# Designing a minibinder for an HTH gntR-type protein

The target is an HTH gntR-type domain-containing protein from Streptosporangiaceae.

Target sequence: MLDHGSSTPVYQQLAAILRAQILSGELAPGQAIPSEPAMVRQYGIARTTARRAIRELKAEGLVYTIPGEGTFAGASPEAAPRETAGLPPYRQIAADLADRIRAGTWRPERVMPSEQHLMQEYGVAKETVRRAIALLREQGWVYTVARRGTYVSPVNQWPDG

Starting binder: SPSPLERVFERRQRELLATLREAKARGASPAEMQRLIDRFAKEHGGEGFVARLAGANPELRELVREAYKAQ

Folding the sequences together gives this model.
Amino acid sequence: MLDHGSSTPVYQQLAAILRAQILSGELAPGQAIPSEPAMVRQYGIARTTARRAIRELKAEGLVYTIPGEGTFAGASPEAAPRETAGLPPYRQIAADLADRIRAGTWRPERVMPSEQHLMQEYGVAKETVRRAIALLREQGWVYTVARRGTYVSPVNQWPDG
Amino acid sequence: SPSPLERVFERRQRELLATLREAKARGASPAEMQRLIDRFAKEHGGEGFVARLAGANPELRELVREAYKAQ
């Protein structure tokens, strides 16, 4: 699929191919990206071209590198799928909400959706939502303002921030 | 029976698929398709979550691939 006659640099074309595979889930989060030598063989390119494509994807937050192990799809090792199966529903919901906070769904120090909205979104009872929010508060993701709602904490209070 | 999070996953997958099908049907540009995907990602846990949804649905996978392959 590379067009060496195009005005678009080959490393950008390669980056676009890999980006589509990552965002479509063809390369799942945590899955290894082909090695530089494998890309050289597969695409008939220089190794420096492969490195530059990977650098661009890193700058976009689409891959991460573990020295000695390779390059992987996702923003970080923490972005790989976590095992939440078997946890109580409120812990699963808290984990999903934390992922959304980390992704910027709601900005720091801005209000989150109401308990009623979260009950409807997750299809769970109010007690379950309250337990999930309480867990997020204990972990440092959110704080509650009386009669105003639940707010995303400043980034410096986040567990991994 | 499916957990609450499994039900949410399936619903979010259907919502994204419906959104992209409709946009494609009305002739949305690749750039518009990318903006729809980005907005959905921001609503639901980022680009990694979208990748998991698309990876589990062949039609959604192709729609997302096409949106980013056309440069």

Every structure and change in binding described here is computed, not measured.

## Helices 2 to 4 and the tail

If Glu43Thr and Arg61His were the only differences from the starting design, would predicted binding stay the same? No, it would decrease. The binder's Glu43 hydrogen-bonds through its backbone to target Arg100, and Arg61 rests against target Ser24. The variant cannot be placed reliably, so the starting design remains the running best.

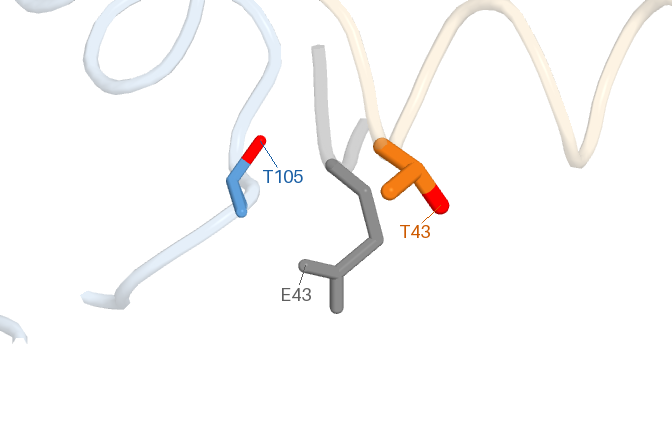
Glu43Thr near target Thr105, with the old side chain gray, the new one orange and target residues blue. Here and below, any dashes link polar atoms that lie close in one sampled model; the text follows the consensus of the predictions, so the two can differ.

Is the Ala51Gly and Arg52Tyr variant predicted to bind more tightly than the running best? No, less tightly. Both original helix 3 residues lean on target Pro29, and Arg52 also reaches Pro81. The new pose is uncertain, but glycine removes a methyl group and may loosen the helix.

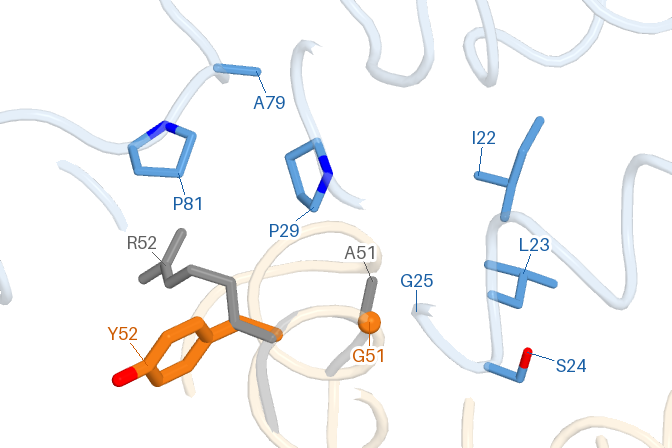
Arg52Tyr and Ala51Gly, overlaid on the earlier pose near target Pro29 and Pro81.

Would you agree that Ala51Glu with Arg61Ile makes a better predicted binder? Disagree; it is expected to bind worse, and has no dependable pose. A charge may be unwelcome where Ala51 meets the target's nonpolar Pro29, though losing Arg61 could matter as much.

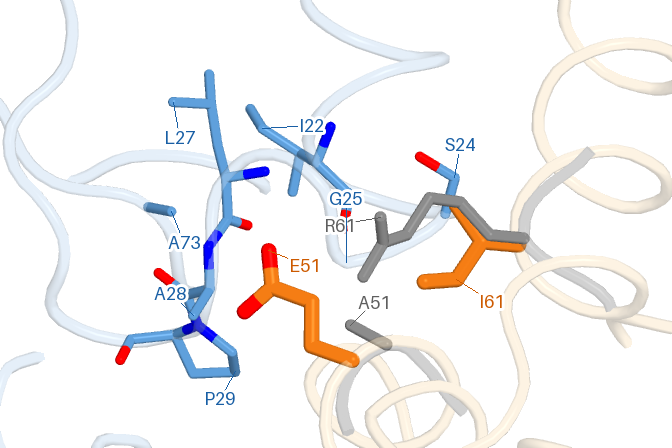
Ala51Glu and Arg61Ile, overlaid on the earlier pose near target Ser24 and Pro29.

Are His44Tyr and Ala70Pro likely to make the binder stickier? Yes, likely stickier. In helix 2, His44 only grazes target Arg100 and Thr105, whereas Tyr44 packs against Arg100, a good chemical partner for an aromatic ring. In the tail, Pro70 meets target Ala16 and Ile17, where alanine had no steady contact. Binder Glu43 also gains a salt bridge to Arg100 and a backbone hydrogen bond to Thr105. Either change could be responsible, and both join the running best.

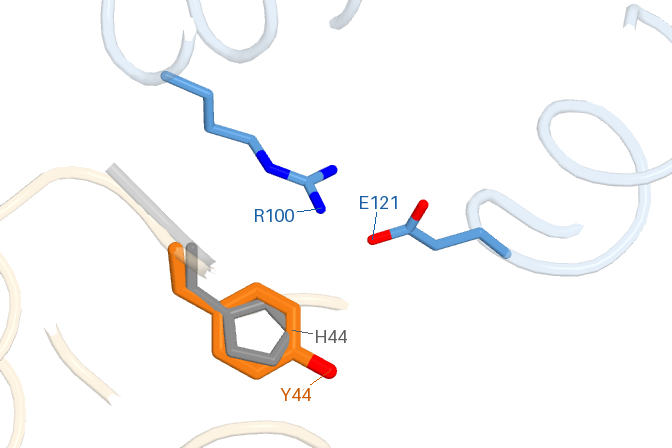
His44Tyr beside target Arg100 and Glu121.

## The arginines and loops

If Arg52Glu and Arg65Lys were the only differences from the running best, would predicted binding hold steady? No, it would fall sharply, leaving no trustworthy pose. Glutamate reverses the charge beside target Pro29 and Pro81. Lysine keeps helix 4's charge, but may not reproduce Arg65's salt bridge to target Glu26.

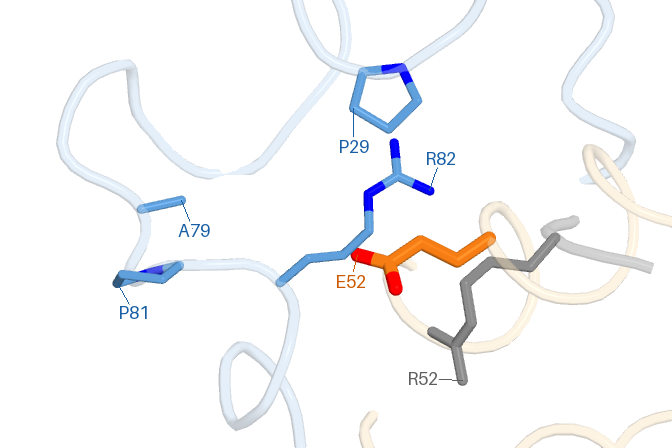
Arg52Glu near target Pro29, Pro81 and Arg82.

Does the Arg52Ser and Arg61Lys variant bind more tightly in the model? No, far less tightly, and its placement is unclear. Serine is probably too short to cover the target prolines that Arg52 touches, while lysine replaces the arginine lying against target Ser24.

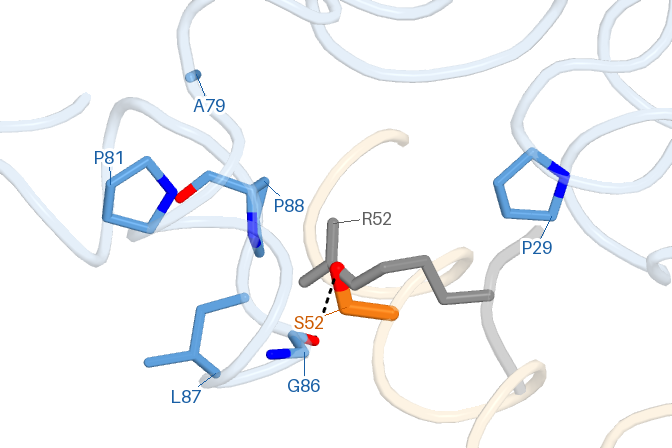
Arg52Ser near target Pro29 and Pro81.

Is it fair to claim that Ser3Pro with Gly46Leu improves predicted binding? No; it is much worse, with no settled pose. Proline lacks the hydroxyl and backbone NH available to Ser3, which hydrogen-bonds to target Gln92. Gly46 only brushes target Ala103, but its loop may need glycine's flexibility.

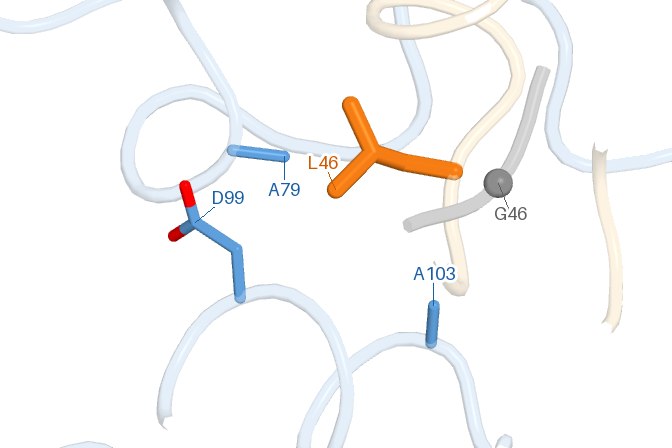
Gly46Leu, overlaid on the earlier pose near target Asp99 and Ala103.

Should Glu47Arg and Pro70Ile make the binder stickier? No, it is likely less sticky. Glu47 in helix 3 touches target Leu23 and Leu62, while arginine keeps only Leu23. Ile70 holds target Ala16 but trades Ile17 for Gln13. The pose shifts too: binder Ser3 loses its bond to Gln92, Pro4 moves from Pro89 and Val124 to Glu121 and Tyr122, and Val8 picks up Asp96. Changes at one end of an interface can rearrange the other.

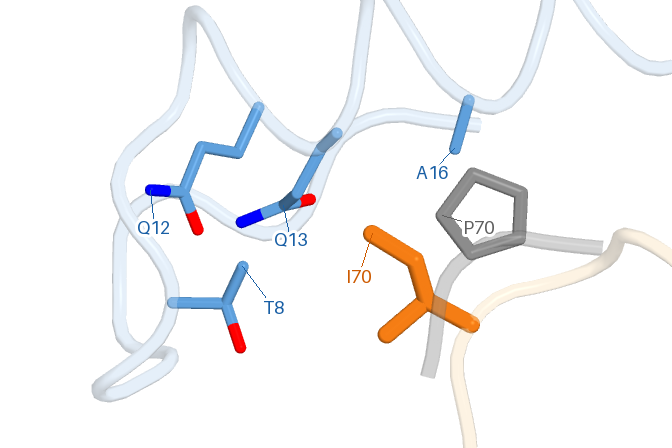
Pro70Ile near target Gln13 and Ala16, with the old binder overlaid on the new pose.

## Helix 1 and the central helices

With only Arg12Lys and Gly55Phe changed, would computed binding remain the same? No, it would drop steeply, and the model finds no convincing pose. Arg12 in helix 1 forms salt bridges with target Asp96 and Glu121, despite the like charge of target Arg100 nearby. Lysine may struggle to span both acids. Phenylalanine also adds a ring where Gly55 skims target Ser24 and Gly25.

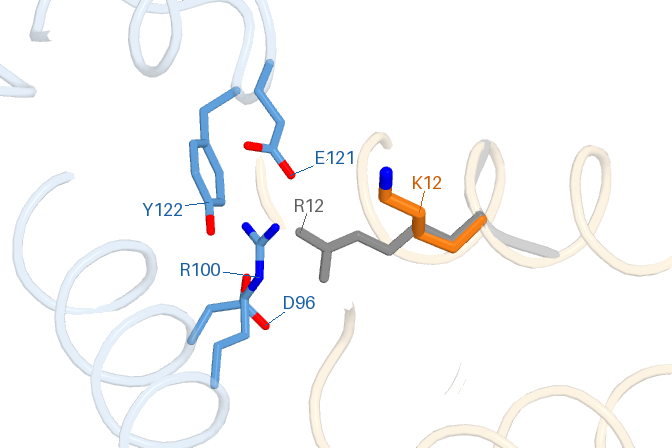
Arg12Lys, overlaid on the earlier pose among target Asp96, Arg100, Glu121 and Tyr122.

Is the Glu47Lys and Arg52Pro variant expected to hold the target more tightly? No, far less tightly. Without a reliable pose the cause is open, but proline may disrupt helix 3 as it replaces the arginine against target Pro29 and Pro81. Lysine, meanwhile, reverses the charge beside target Leu23 and Leu62.

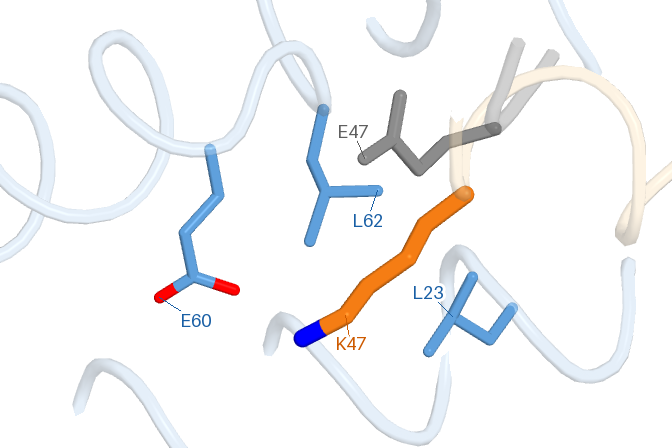
Glu47Lys beside target Leu23, Glu60 and Leu62.

Would you agree that Gly45Ile with Gly55Glu gives a better predicted binder? Disagree; it is far worse and cannot be positioned with confidence. Loop residue Gly45 sits close to target Asp99, Arg100, Ala103 and Thr105, where a branched side chain may not fit. Glu55 adds a charge near target Ser24 and Gly25.

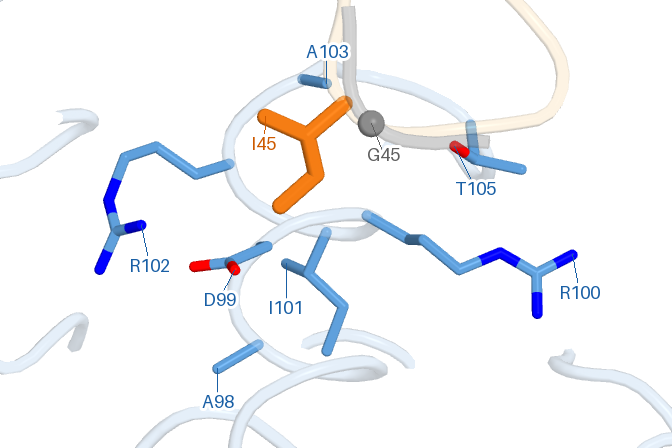
Gly45Ile, overlaid on the earlier pose near target Asp99, Arg100, Ala103 and Thr105.

Are Arg7Lys, Tyr44Leu and Ala54Ser likely to add stickiness? No, the binder is likely much less sticky, and its pose is unresolved. Arg7 makes only glancing contact with target Tyr122 and Gly123, and Ala54 rests on target Ser24. Losing the Tyr44 ring against target Arg100 is a plausible cause, though three simultaneous changes cannot establish that.

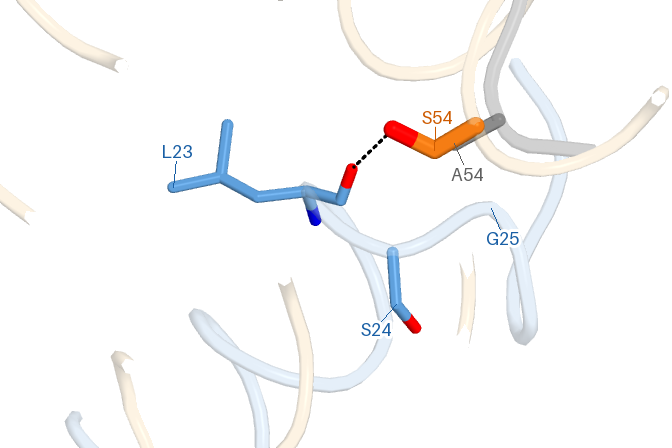
Ala54Ser beside target Leu23, Ser24 and Gly25.

If Arg12Ala and Ala51Val were the only differences, would predicted binding be unchanged? No, it would decrease greatly, with no clear pose. Alanine cannot form Arg12's salt bridges to target Asp96 and Glu121. Valine, next to target Pro29, branches close to the backbone and suits a helix less well than alanine.

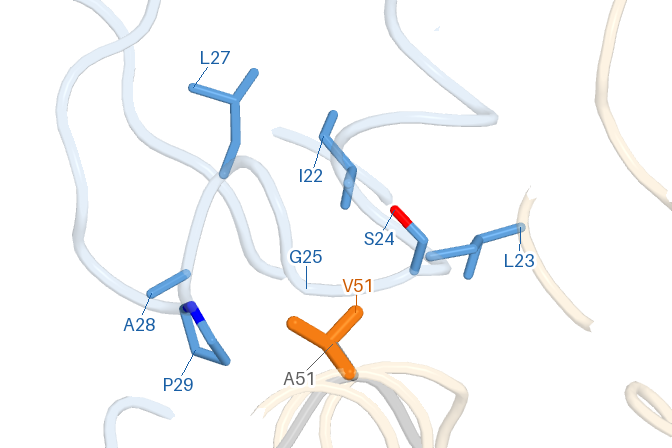
Ala51Val, overlaid on the earlier pose near target Leu23 and Pro29.

## Helix 3 and its neighbors

Does the Gly45Ile and Glu47Asn variant bind more tightly in the prediction? No, much less tightly, and its position is in doubt. Isoleucine may again crowd the loop near target Ala103, and asparagine has less reach than Glu47 toward target Leu23 and Leu62.

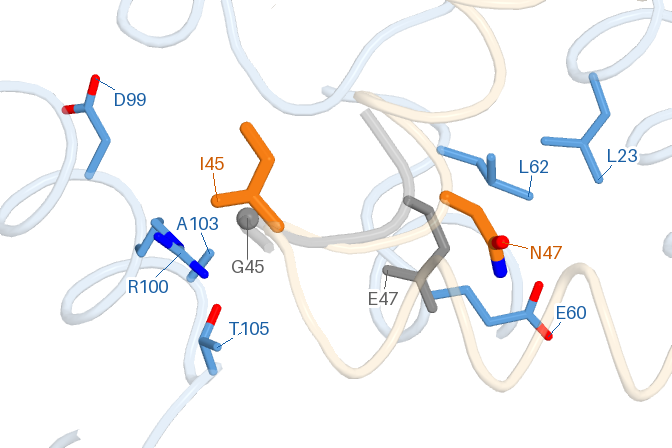
Glu47Asn and Gly45Ile with target Leu23, Leu62, Arg100 and Ala103.

Does the claim that Glu43Lys with Glu47Tyr makes a better predicted binder hold up? Yes, it is expected to bind better. Tyr47 keeps target Leu23 and Leu62 and adds Arg19 and Glu60, suggesting that a broad ring covers this patch better than the polar side chains tried before. Lys43 retains the backbone hydrogen bond to target Arg100, but gives up the salt bridge and the bond to Thr105.

Elsewhere, binder Gly48 gains a backbone-to-backbone hydrogen bond with Glu60, Leu5 reaches Tyr122, and Arg65 meets Ser24. Binder Ala51, Arg52 and Ala54 let go of Pro29, Pro81 and Ser24, respectively. Tyrosine looks the likelier contributor, though it is not tested alone. Both changes carry forward.

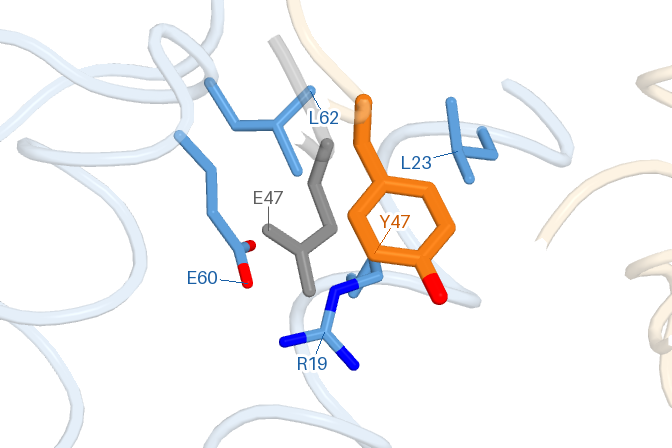
Glu47Tyr among target Arg19, Leu23, Glu60 and Leu62.

Are Pro2Lys, Leu5Ile and Ala51Leu likely to make the binder stickier? Yes, likely stickier, and all three are kept. Position 2 has no steady contact either way, and Ile5 touches target Gln92, Asp96 and Tyr122 just as leucine did. Binder Ser3 loses its hydrogen bond to Gln92. The visible gain is Leu51, which packs against target Leu23 and Leu62 where alanine only grazes them. Unlike the earlier glycine, glutamate and valine, it offers a long, helix-friendly hydrocarbon chain, and it arrives with position 51 already facing these leucines.

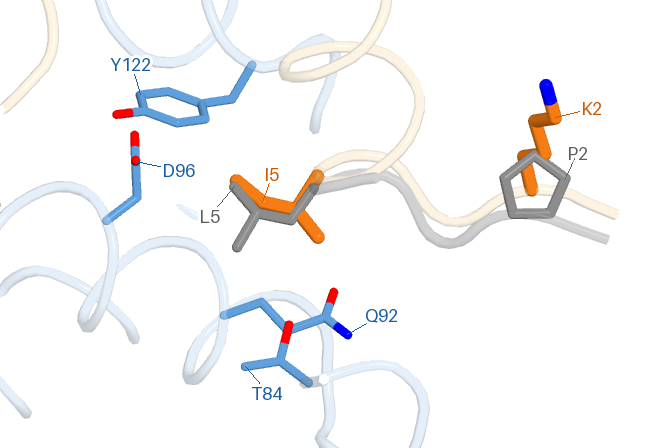
Leu5Ile and Pro2Lys with target Thr84, Gln92, Asp96 and Tyr122.

If Phe40Val and Gly55Leu were the only differences from the running best, would predicted binding stay the same? No, it would increase, and both are kept. Position 40 in helix 2 has no steady target contact before or after. Gly55 has none by now either, and leucine only brushes target Pro29. Binder Arg61 gains a hydrogen bond to the backbone of target Leu23, while binder Phe9 loses contact with Asp96. These contacts do not clearly explain the gain. Phenylalanine and glutamate at 55 fared badly, but with other accompanying changes and different surroundings.

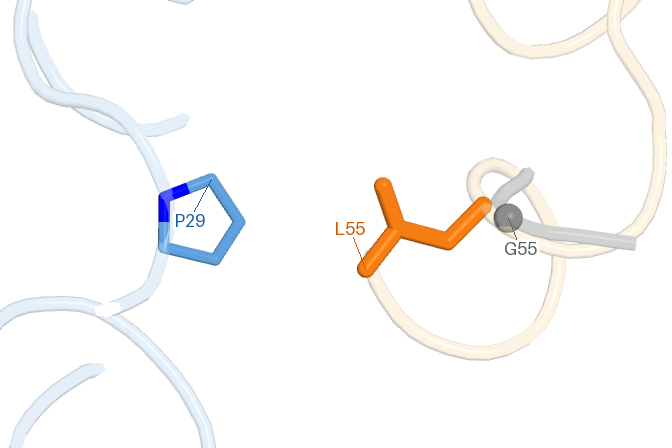
Gly55Leu near target Pro29.

## The whole interface

This last variant is the best overall, with a confidently modelled interface and far better predicted binding than the start.

Final binder: SKSPIERVFERRQRELLATLREAKARGASPAEMQRLIDRVAKKYGGYGFVLRLALANPELRELVREAYKPQ

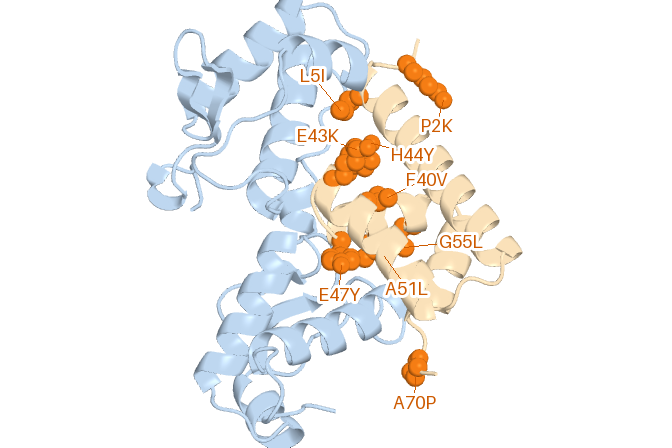
The final complex, with the target pale blue, the binder pale orange and side chains that differ from the start as orange spheres.

The predictions favor a binder that covers two target patches. Around target Leu23 and Leu62, they favor an aromatic ring at binder position 47 and leucine at 51, with Gly48 bonding to Glu60's backbone. Helix 4 supports this patch: Arg61 bonds to Leu23's backbone, while Val64, Arg65 and Tyr68 pack along Ala20, Leu23 and Ser24.

On the other patch, they favor nonpolar binder residues at 4, 5 and 8 around target Pro89, Tyr122 and Val124, Arg11 bonding to Glu121's backbone, and Arg12 bridging Asp96 and Glu121. Binder Tyr44 lies against target Arg100, and the backbones of 42 and 43 bond to Thr105 and Arg100.

The predictions disfavor replacing the binder's Arg12, Arg52 or Arg61, adding bulk at Gly45 or Gly46, and putting arginine, lysine or asparagine at 47. Since every variant combines changes, each of these preferences remains an inference.